# A nanobody against a SpoU-type RNA methyltransferase domain

The target is a tRNA/rRNA methyltransferase SpoU type domain-containing protein from Alphaproteobacteria.

Target sequence: MRLVLCGVQSPINIGMILRSAEIYRVAVLIHDAYGVFSDKGKVRTISDFGCGALQRHPPSIVKTLSVSDLRGRLVRSDTVAGAQSHLAFEWQAGDSLLIGNEYDGVPQDLAAASHASVTIPMPPGHFPKPESFDPIDSERAARIARQGMPSLNTAVAASAMISAAYARGLLG

Starting nanobody, numbered sequentially along the chain: QVQLVESGGGLVRTGGSLRLSCAASGSILGNNAIKWYRQAPGLQREWIATIFPFDVSFYASSVEGRFTGSRENEETVYLYLNNLEPEDTAVYYCEVIDWNYGRSYWGQGTQVTVSS

The predicted pose of the binder on its target:
């Protein structure tokens, strides 16, 4: 299993993911669509929250990323019907886990090219809706409110995926 | 086939300078960072630098301000060793982690010897 961070913007989340990736010896590719690595303050935050994982287990970093740049099976984190639990997912050598942006998820072209979907099962229920920030598209805001679905922090979700794969002897 | 080759080591007096190079075949450097290590006789291998292909690099406190890395091109990275001290005597190694295959590649090392 390898990680592909698809336009992840939060330097805190990046740092935490790199720390988990270092511990489990998982290679990381970062699609830096938003110039996070061009900002020295953000790079310092990545280093601090990763406890130096950026230095010891450095990711590969690209400004542009297309499907043709990726090798092996592409696996997206998703809640779609038919997505398999991360606890039972059969990882293969050379698999890439696509970790989406905190706001927009996995880019459409990468999502459409994904060979499989994996999910983290969560308790059923209707949770309090998060604050809506879309004052321009009221239908989008209403859709989010109606769903009422929980979501994990991006770094927490990535680490849960890695840990589950390790526990089954499928990292590697 | 992937190979990393360090070169530029040698004998230098205290206060002298050297330029080490890490050359790679097969475009392994690409968008990957290069790590530099050194190993003095009887000691464990010590991390000394991580050089990204963009303007970000990290140095161990023992070499910060004296050593500077730079990316020459897609196949070569330099490490400039300035104000060398006898304690800098070691074999110097470069390493790259290839994201595509999830594995490390190492060079054979280059000897640096700093005399009084």

All structures and outcomes here are computed predictions, with no experimental confirmation.

## The CDR1 and CDR2 loops

The first candidate swaps the binder's Asn31 to His and Phe54 to Ile. Asn31 makes backbone hydrogen bonds with the target's Ser60 and Ile61 and touches Val62; Phe54 lies against the target's Phe37 and Ile61. The pair is predicted to be neutral, so the start remains the parent sequence. His31 loses only the Ser60 bond, and Ile54 covers the same greasy patch, which apparently needs no aromatic ring.

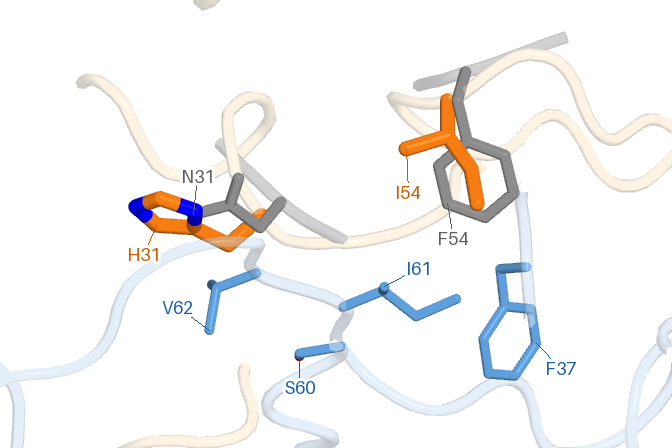
Asn31 to His and Phe54 to Ile near target Phe37, Ser60, Ile61 and Val62, with old side chains gray, new ones orange and target residues blue. Here and below, any dashes link polar atoms that lie close in one sampled model; some don't hold up in repeat predictions, and the text doesn't count them.

Next come Asp55 to Glu, Phe58 to Thr and Asn100 to Asp. Asp55 grazes the target's Lys40, Phe58 covers its Ser47, Leu54 and Gln55, and the Asn100 backbone bonds to its Arg2. These swaps are expected to hurt and are dropped. Asp100 gains salt bridges to target Arg2 and Arg71, but Glu55 makes no lasting contact and Thr58 reaches only Gln55. Lost packing may outweigh the charge pairing.

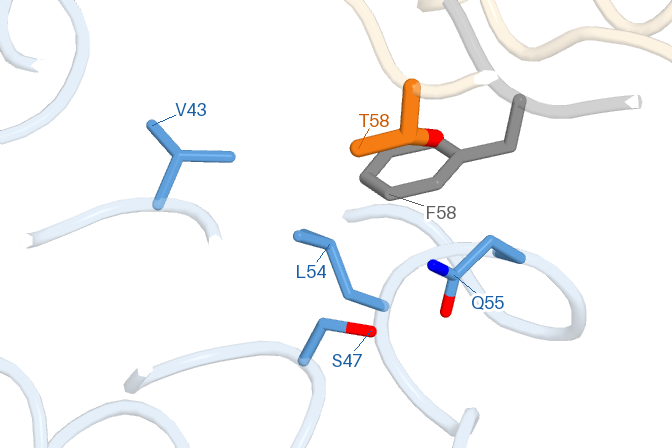
Phe58 to Thr beside target Ser47, Leu54 and Gln55.

Another candidate combines Ala33 to Pro, Phe52 to Leu and Val56 to Ile. On the target, Ala33 touches Pro58, Phe52 spans Leu54, Pro58, Pro59 and Ile61, and Val56 meets Val43. The set is predicted to be beneficial and becomes the parent sequence. Pro33 extends to target Pro59 and Ser60, Leu52 keeps Leu54 and Pro58, and Ile56 adds Phe37. The binder's Pro53 now reaches target Ile61, suggesting that the loops share this nonpolar surface more snugly.

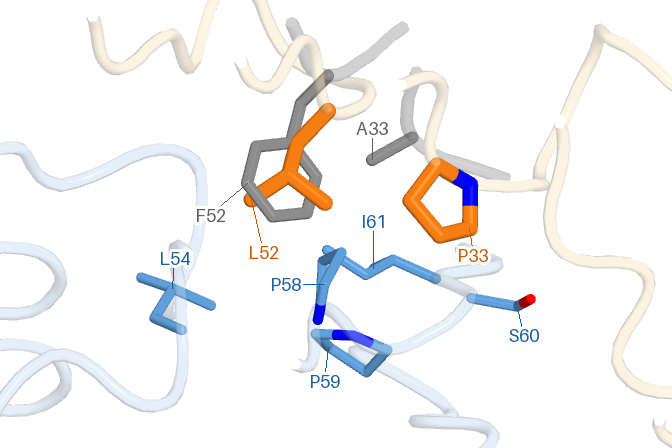
Phe52 to Leu and Ala33 to Pro against target Leu54, Pro58, Pro59, Ser60 and Ile61.

## CDR3 and the surface around the target's Pro58

In CDR3, Asn100 goes to Phe and Ser104 to Asp. Asn100 contacts the target's Arg2 and Arg71, while Ser104 has no stable partner. The swaps are expected to help, and both enter the parent sequence. Phe100 trades the arginines for the target's Leu29 and Val62, and Asp104 stays clear. Burying the ring is a plausible reason, although neither swap is tried alone.

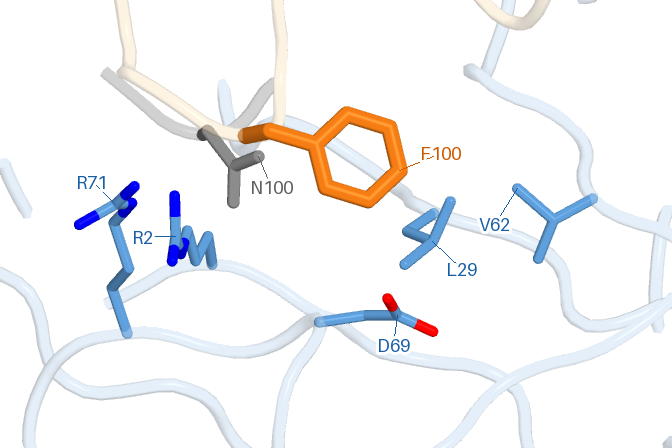
Asn100 to Phe among target Arg2, Leu29, Val62 and Arg71.

Thr50 to Asn, Phe54 to Leu and Phe100 to Ile follow. Thr50 bonds to the target's Gln55 backbone and touches Gln55 and Pro58. Phe54 contacts target Phe37, Ile61 and Lys63, and Phe100 contacts Leu29 and Val62. The prediction is strongly deleterious, leaving the parent sequence unchanged. Asn50 keeps only the bond, Leu54 keeps only Phe37, and Ile100 turns toward the arginines. The binder's Lys35 also loses its bond to the target's Arg56 backbone, so the damage may be cumulative.

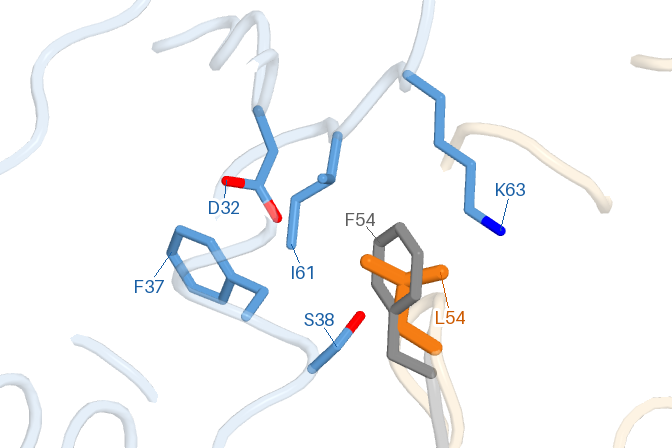
Phe54 to Leu near target Phe37, Ile61 and Lys63.

The next candidate carries Asn32 to His, Thr50 to Ile and Leu52 to Ile. Asn32 bonds to the target's Ser60, Thr50 holds its Gln55 and Pro58, and Leu52 rests on its Leu54 and Pro58. Expected to hurt badly, the set is discarded. His32 and Ile52 preserve those contacts, but Ile50 has no hydroxyl to bond with Gln55, and the Lys35 bond disappears again. Threonine may suit position 50 because it both packs and hydrogen bonds.

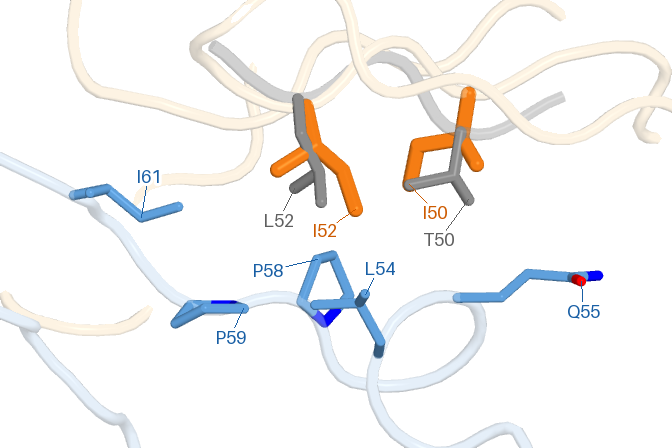
Leu52 to Ile and Thr50 to Ile beside target Leu54, Gln55 and Pro58.

Within CDR2, Pro53 goes to Gly, Ile56 to Leu and Phe58 to Leu. On the target, Pro53 touches Ile61, Ile56 touches Phe37 and Val43, and Phe58 touches Leu54 and Gln55. This is predicted to be highly deleterious and is not kept. Leu58 holds its partners, but Gly53 loses contact, Leu56 loses Phe37, and the binder's Asn31 loses its backbone bond to Ile61. Glycine may loosen a loop that proline braces.

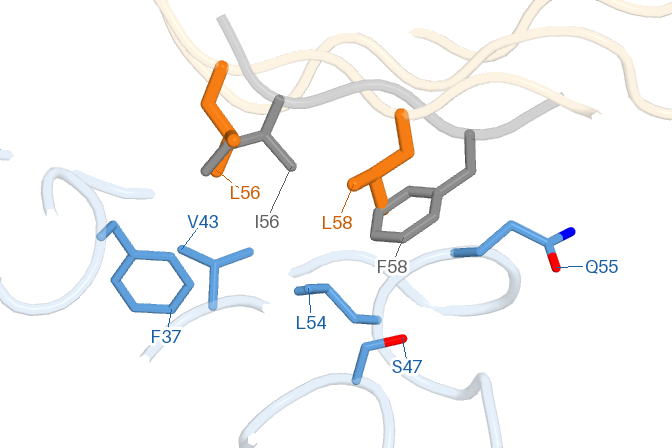
Phe58 to Leu and Ile56 to Leu facing target Phe37, Val43, Leu54 and Gln55.

Pro33 to Asp comes with Tyr101 to Trp and Gly102 to Ala. Pro33 sits on the target's Pro58, Pro59 and Ser60, Tyr101 bonds to and leans on its Arg71, and Gly102 brushes its Arg2. The swaps are expected to hurt severely and are rejected. No reliable binding arrangement emerges. Burying a charge against prolines could be costly, though the CDR3 swaps may contribute.

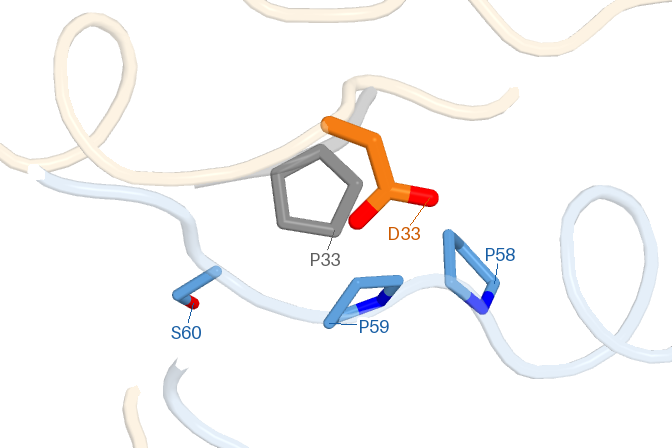
Pro33 to Asp, overlaid on the parent sequence's pose, beside target Pro58, Pro59 and Ser60.

## Contacts along the target's strands

Asn32 to His is now paired with Phe100 to Trp. Asn32 bonds to the target's Ser60, and Phe100 lies on its Leu29 and Val62. The parent sequence stays, as the pair is predicted to be strongly deleterious. His32 retains the bond, while Trp100 moves to target Arg2, Asp69, Leu70 and Arg71, and binder Pro53 leaves Ile61. The larger ring may fit poorly, but His32 appears in both this and an earlier setback.

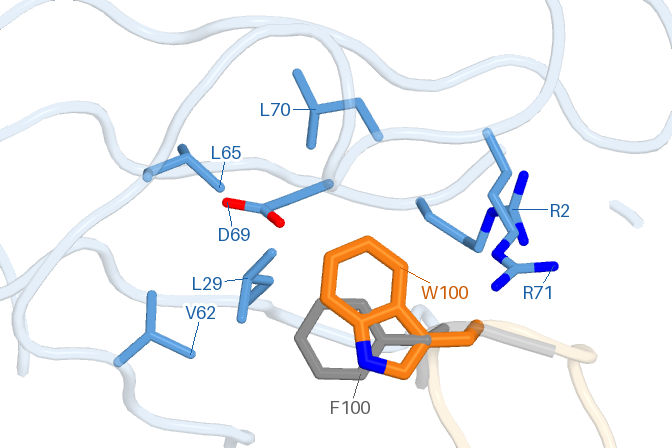
Phe100 to Trp among target Arg2, Leu29, Val62, Asp69, Leu70 and Arg71.

Asn32 to Ser, Lys35 to Arg and Phe58 to Ile make up the next candidate. On the target, Asn32 bonds to Ser60, Lys35 bonds to the Arg56 backbone and touches Pro58, and Phe58 covers Leu54 and Gln55. These are expected to hurt greatly and go no further. Ser32 loses its partner, Arg35 keeps only the bond, and Ile58 keeps its contacts. The nanobody shifts and loses the backbone bond to target Ile61, suggesting that CDR1 helps position it.

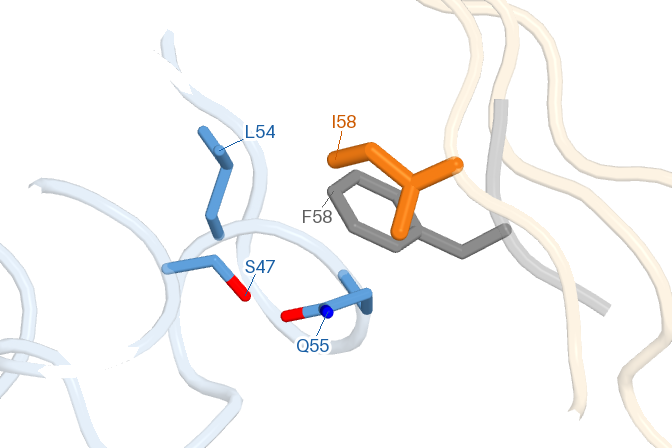
Phe58 to Ile next to target Ser47, Leu54 and Gln55.

Then come Lys35 to Ile, Pro53 to Val and Ile97 to Leu. Lys35 engages the target's Arg56 backbone and Pro58, Pro53 meets its Ile61, and Ile97 skims its Ser60. The predicted effect is very deleterious, and the swaps are dropped. Val53 retains Ile61 and Leu97 gains target His57 and Pro58, but Ile35 cannot bond to Arg56, and binder Asn31 loses its Ile61 bond. Extra nonpolar contact seems a poor substitute for these anchors.

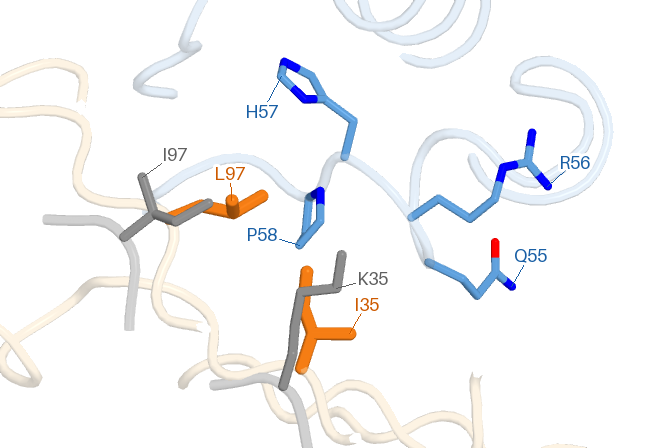
Lys35 to Ile and Ile97 to Leu near target Arg56, His57 and Pro58.

Another set is Asn32 to Leu, Thr50 to Tyr and Phe100 to Asn. The old residues contact the target at Ser60, at Gln55 and Pro58, and at Leu29 and Val62, respectively. This candidate is expected to hurt heavily and is set aside. Its placement on the target is too uncertain to interpret. Leu32 lacks a polar side chain and Tyr50 may crowd its site; Asn100 alone is an unlikely cause, since the start carries it.

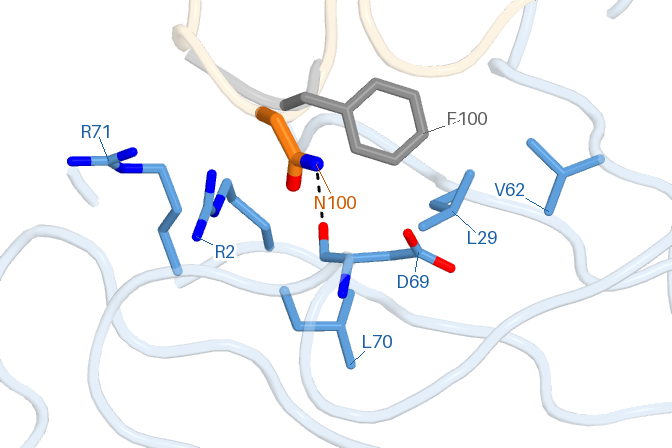
Phe100 to Asn near target Arg2, Leu29, Val62 and Arg71.

## CDR3 and the neighboring loops

Ile34 to Val joins Ile97 to Pro and Tyr101 to Asp. Ile34 has no lasting target contact, Ile97 grazes the target's Ser60, and Tyr101 engages its Arg71. Together they are predicted to be beneficial, giving a new parent sequence. Val34 and Asp101 make no stable contact, and Pro97 still only grazes Ser60. The contacts do not explain the gain, though proline might stiffen CDR3.

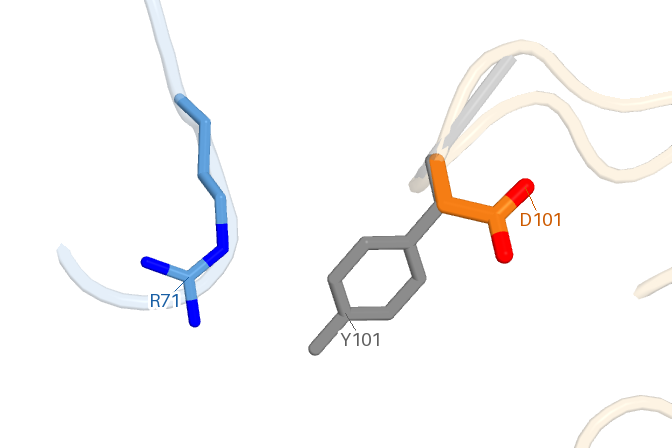
Tyr101 to Asp beside target Arg71.

The following candidate has Asn32 to Thr, Trp99 to Ile and Phe100 to Trp. Asn32 bonds to target Ser60, and Phe100 touches target Leu29. Trp99 nestles among the target's Arg2, Val4, Ala27, Val28, Leu29 and Leu70, bonding to Arg2 and the Leu3 backbone. The swaps are expected to hurt and are not adopted. Thr32 loses its bond, and Ile99 packs against only Ala27 and Leu29. Trp100 spreads to target Arg2, Leu70 and Arg71, apparently without making up for the underfilled pocket.

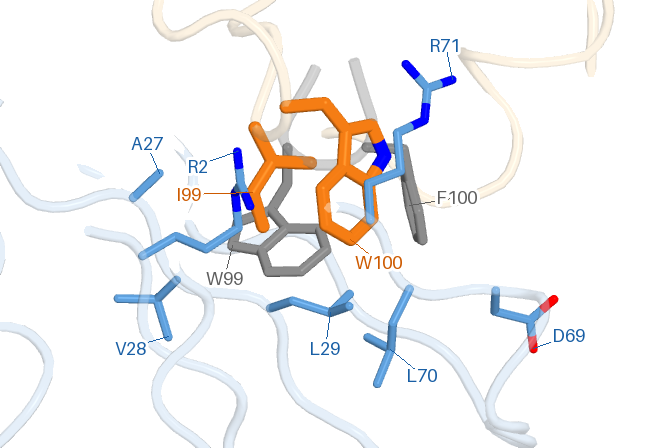
Trp99 to Ile and Phe100 to Trp among target Arg2, Ala27, Leu29, Leu70 and Arg71.

Trp99 to Phe is tried with Phe54 to Leu and Ser57 to Val. Trp99 occupies that pocket, Phe54 touches target Phe37, Ile61 and Lys63, and Ser57 has no steady partner. The outcome is predicted to be neutral, so the parent sequence stands. Phe99 loses target Leu70 and the Leu3 bond but keeps the rest, suggesting that aromatic bulk matters more than that bond. Leu54 touches only Phe37, at little apparent cost, and Val57 remains free.

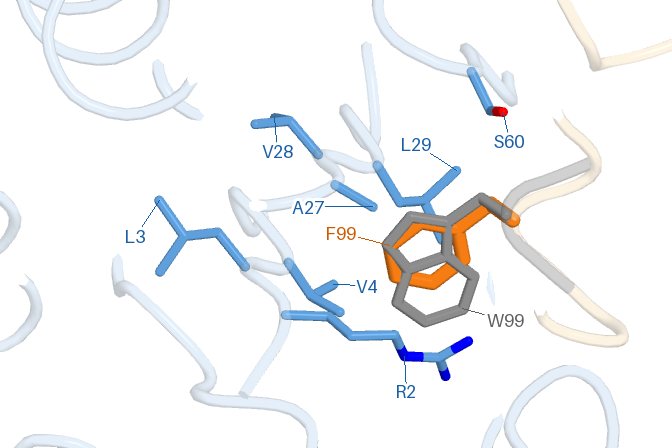
Trp99 to Phe within target Arg2, Leu3, Val4, Ala27, Val28 and Leu29.

In CDR1, Asn31 goes to Asp and Asn32 to Gln. Asn31 pairs its backbone with the target's Ile61 and touches Val62, while Asn32 bonds to its Ser60. Both are discarded, since they are expected to hurt substantially. Gln32 still bonds to Ser60, but Asp31 drifts to glancing contact. A charge or a longer neighbor may disturb the backbone pairing that the tolerated His31 preserved.

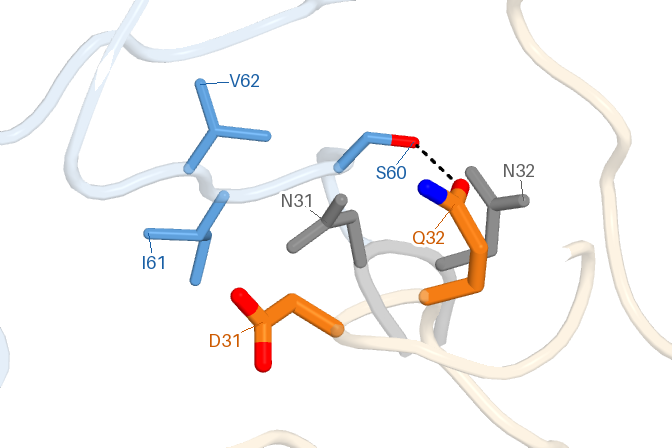
Asn31 to Asp and Asn32 to Gln along target Ser60, Ile61 and Val62.

Pro33 to Lys accompanies Trp99 to Glu. Pro33 rests on the target's Pro58, Pro59 and Ser60, and Trp99 fills the pocket by its Val4 and Leu29. The pair is predicted to be severely deleterious and is dropped. No trustworthy complex is modelled, probably because both swaps put charges on largely nonpolar surfaces.

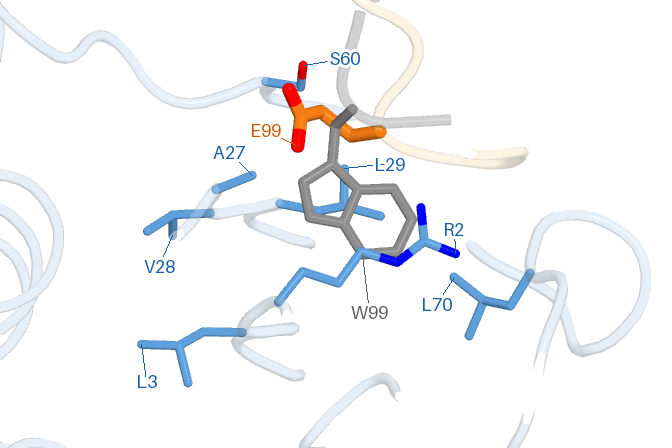
Trp99 to Glu among target Arg2, Ala27, Val28, Leu29 and Leu70.

Pro53 to Gly returns with Phe54 to Pro and Phe100 to Tyr. On the target, Pro53 touches Ile61, Phe54 touches Phe37, Ile61 and Lys63, and Phe100 touches Leu29. The set is expected to hurt sharply and is rejected. Gly53 and Pro54 both lose contact, and binder Asn31 loses its Ile61 bond. Tyr100 leaves Leu29 for target Arg2, Asp69 and Arg71, which seems not to offset the uncovered hydrophobic patch.

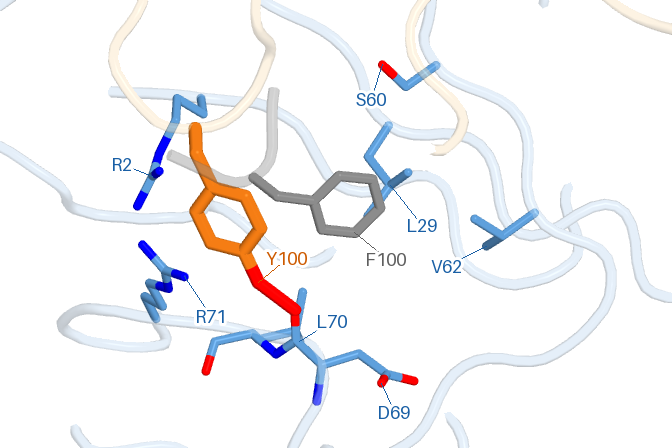
Phe100 to Tyr near target Arg2, Leu29, Asp69 and Arg71.

## What the target wants

The best design carries Pro33, Val34, Leu52, Ile56, Pro97, Phe100, Asp101 and Asp104. It is predicted to be far better than the start, with a confidently modelled interface.

Final sequence: QVQLVESGGGLVRTGGSLRLSCAASGSILGNNPVKWYRQAPGLQREWIATILPFDISFYASSVEGRFTGSRENEETVYLYLNNLEPEDTAVYYCEVPDWFDGRDYWGQGTQVTVSS

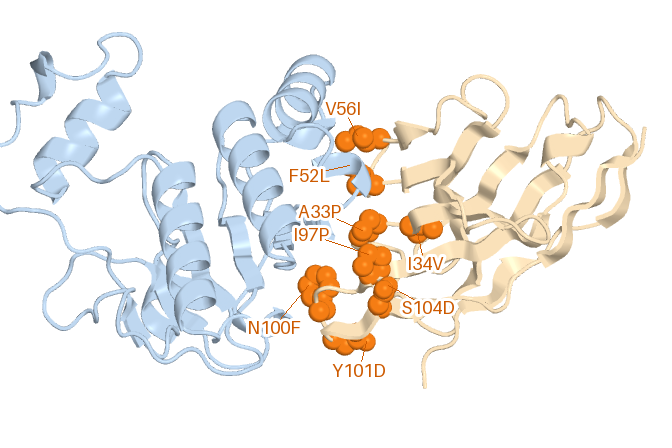
The final complex, with the target pale blue, the binder pale orange and side chains that differ from the start as orange spheres.

The predictions favor an aromatic residue, Trp or Phe, at binder position 99, in the pocket around the target's Val4, Ala27 and Leu29, with Phe100 alongside. They also favor continuous nonpolar cover. The binder's Pro33 and Leu52 sit by target Pro58, its Pro53, Phe54 and Ile56 span target Ile61, Phe37 and Val43, and its Phe58 lies on target Leu54 and Gln55. Binder position 54 appears to tolerate Ile or Leu.

The favored polar anchors join binder Asn31 to the target's Ile61 backbone, Asn32 to Ser60, Lys35 to the Arg56 backbone and Thr50 to the Gln55 backbone.

Since all swaps come in groups, individual blame remains tentative. The predictions nevertheless argue against charges at binder positions 33 and 99, replacing Pro53, Asn32, Lys35 or Thr50, and giving up nonpolar packing to reach the target's Arg71.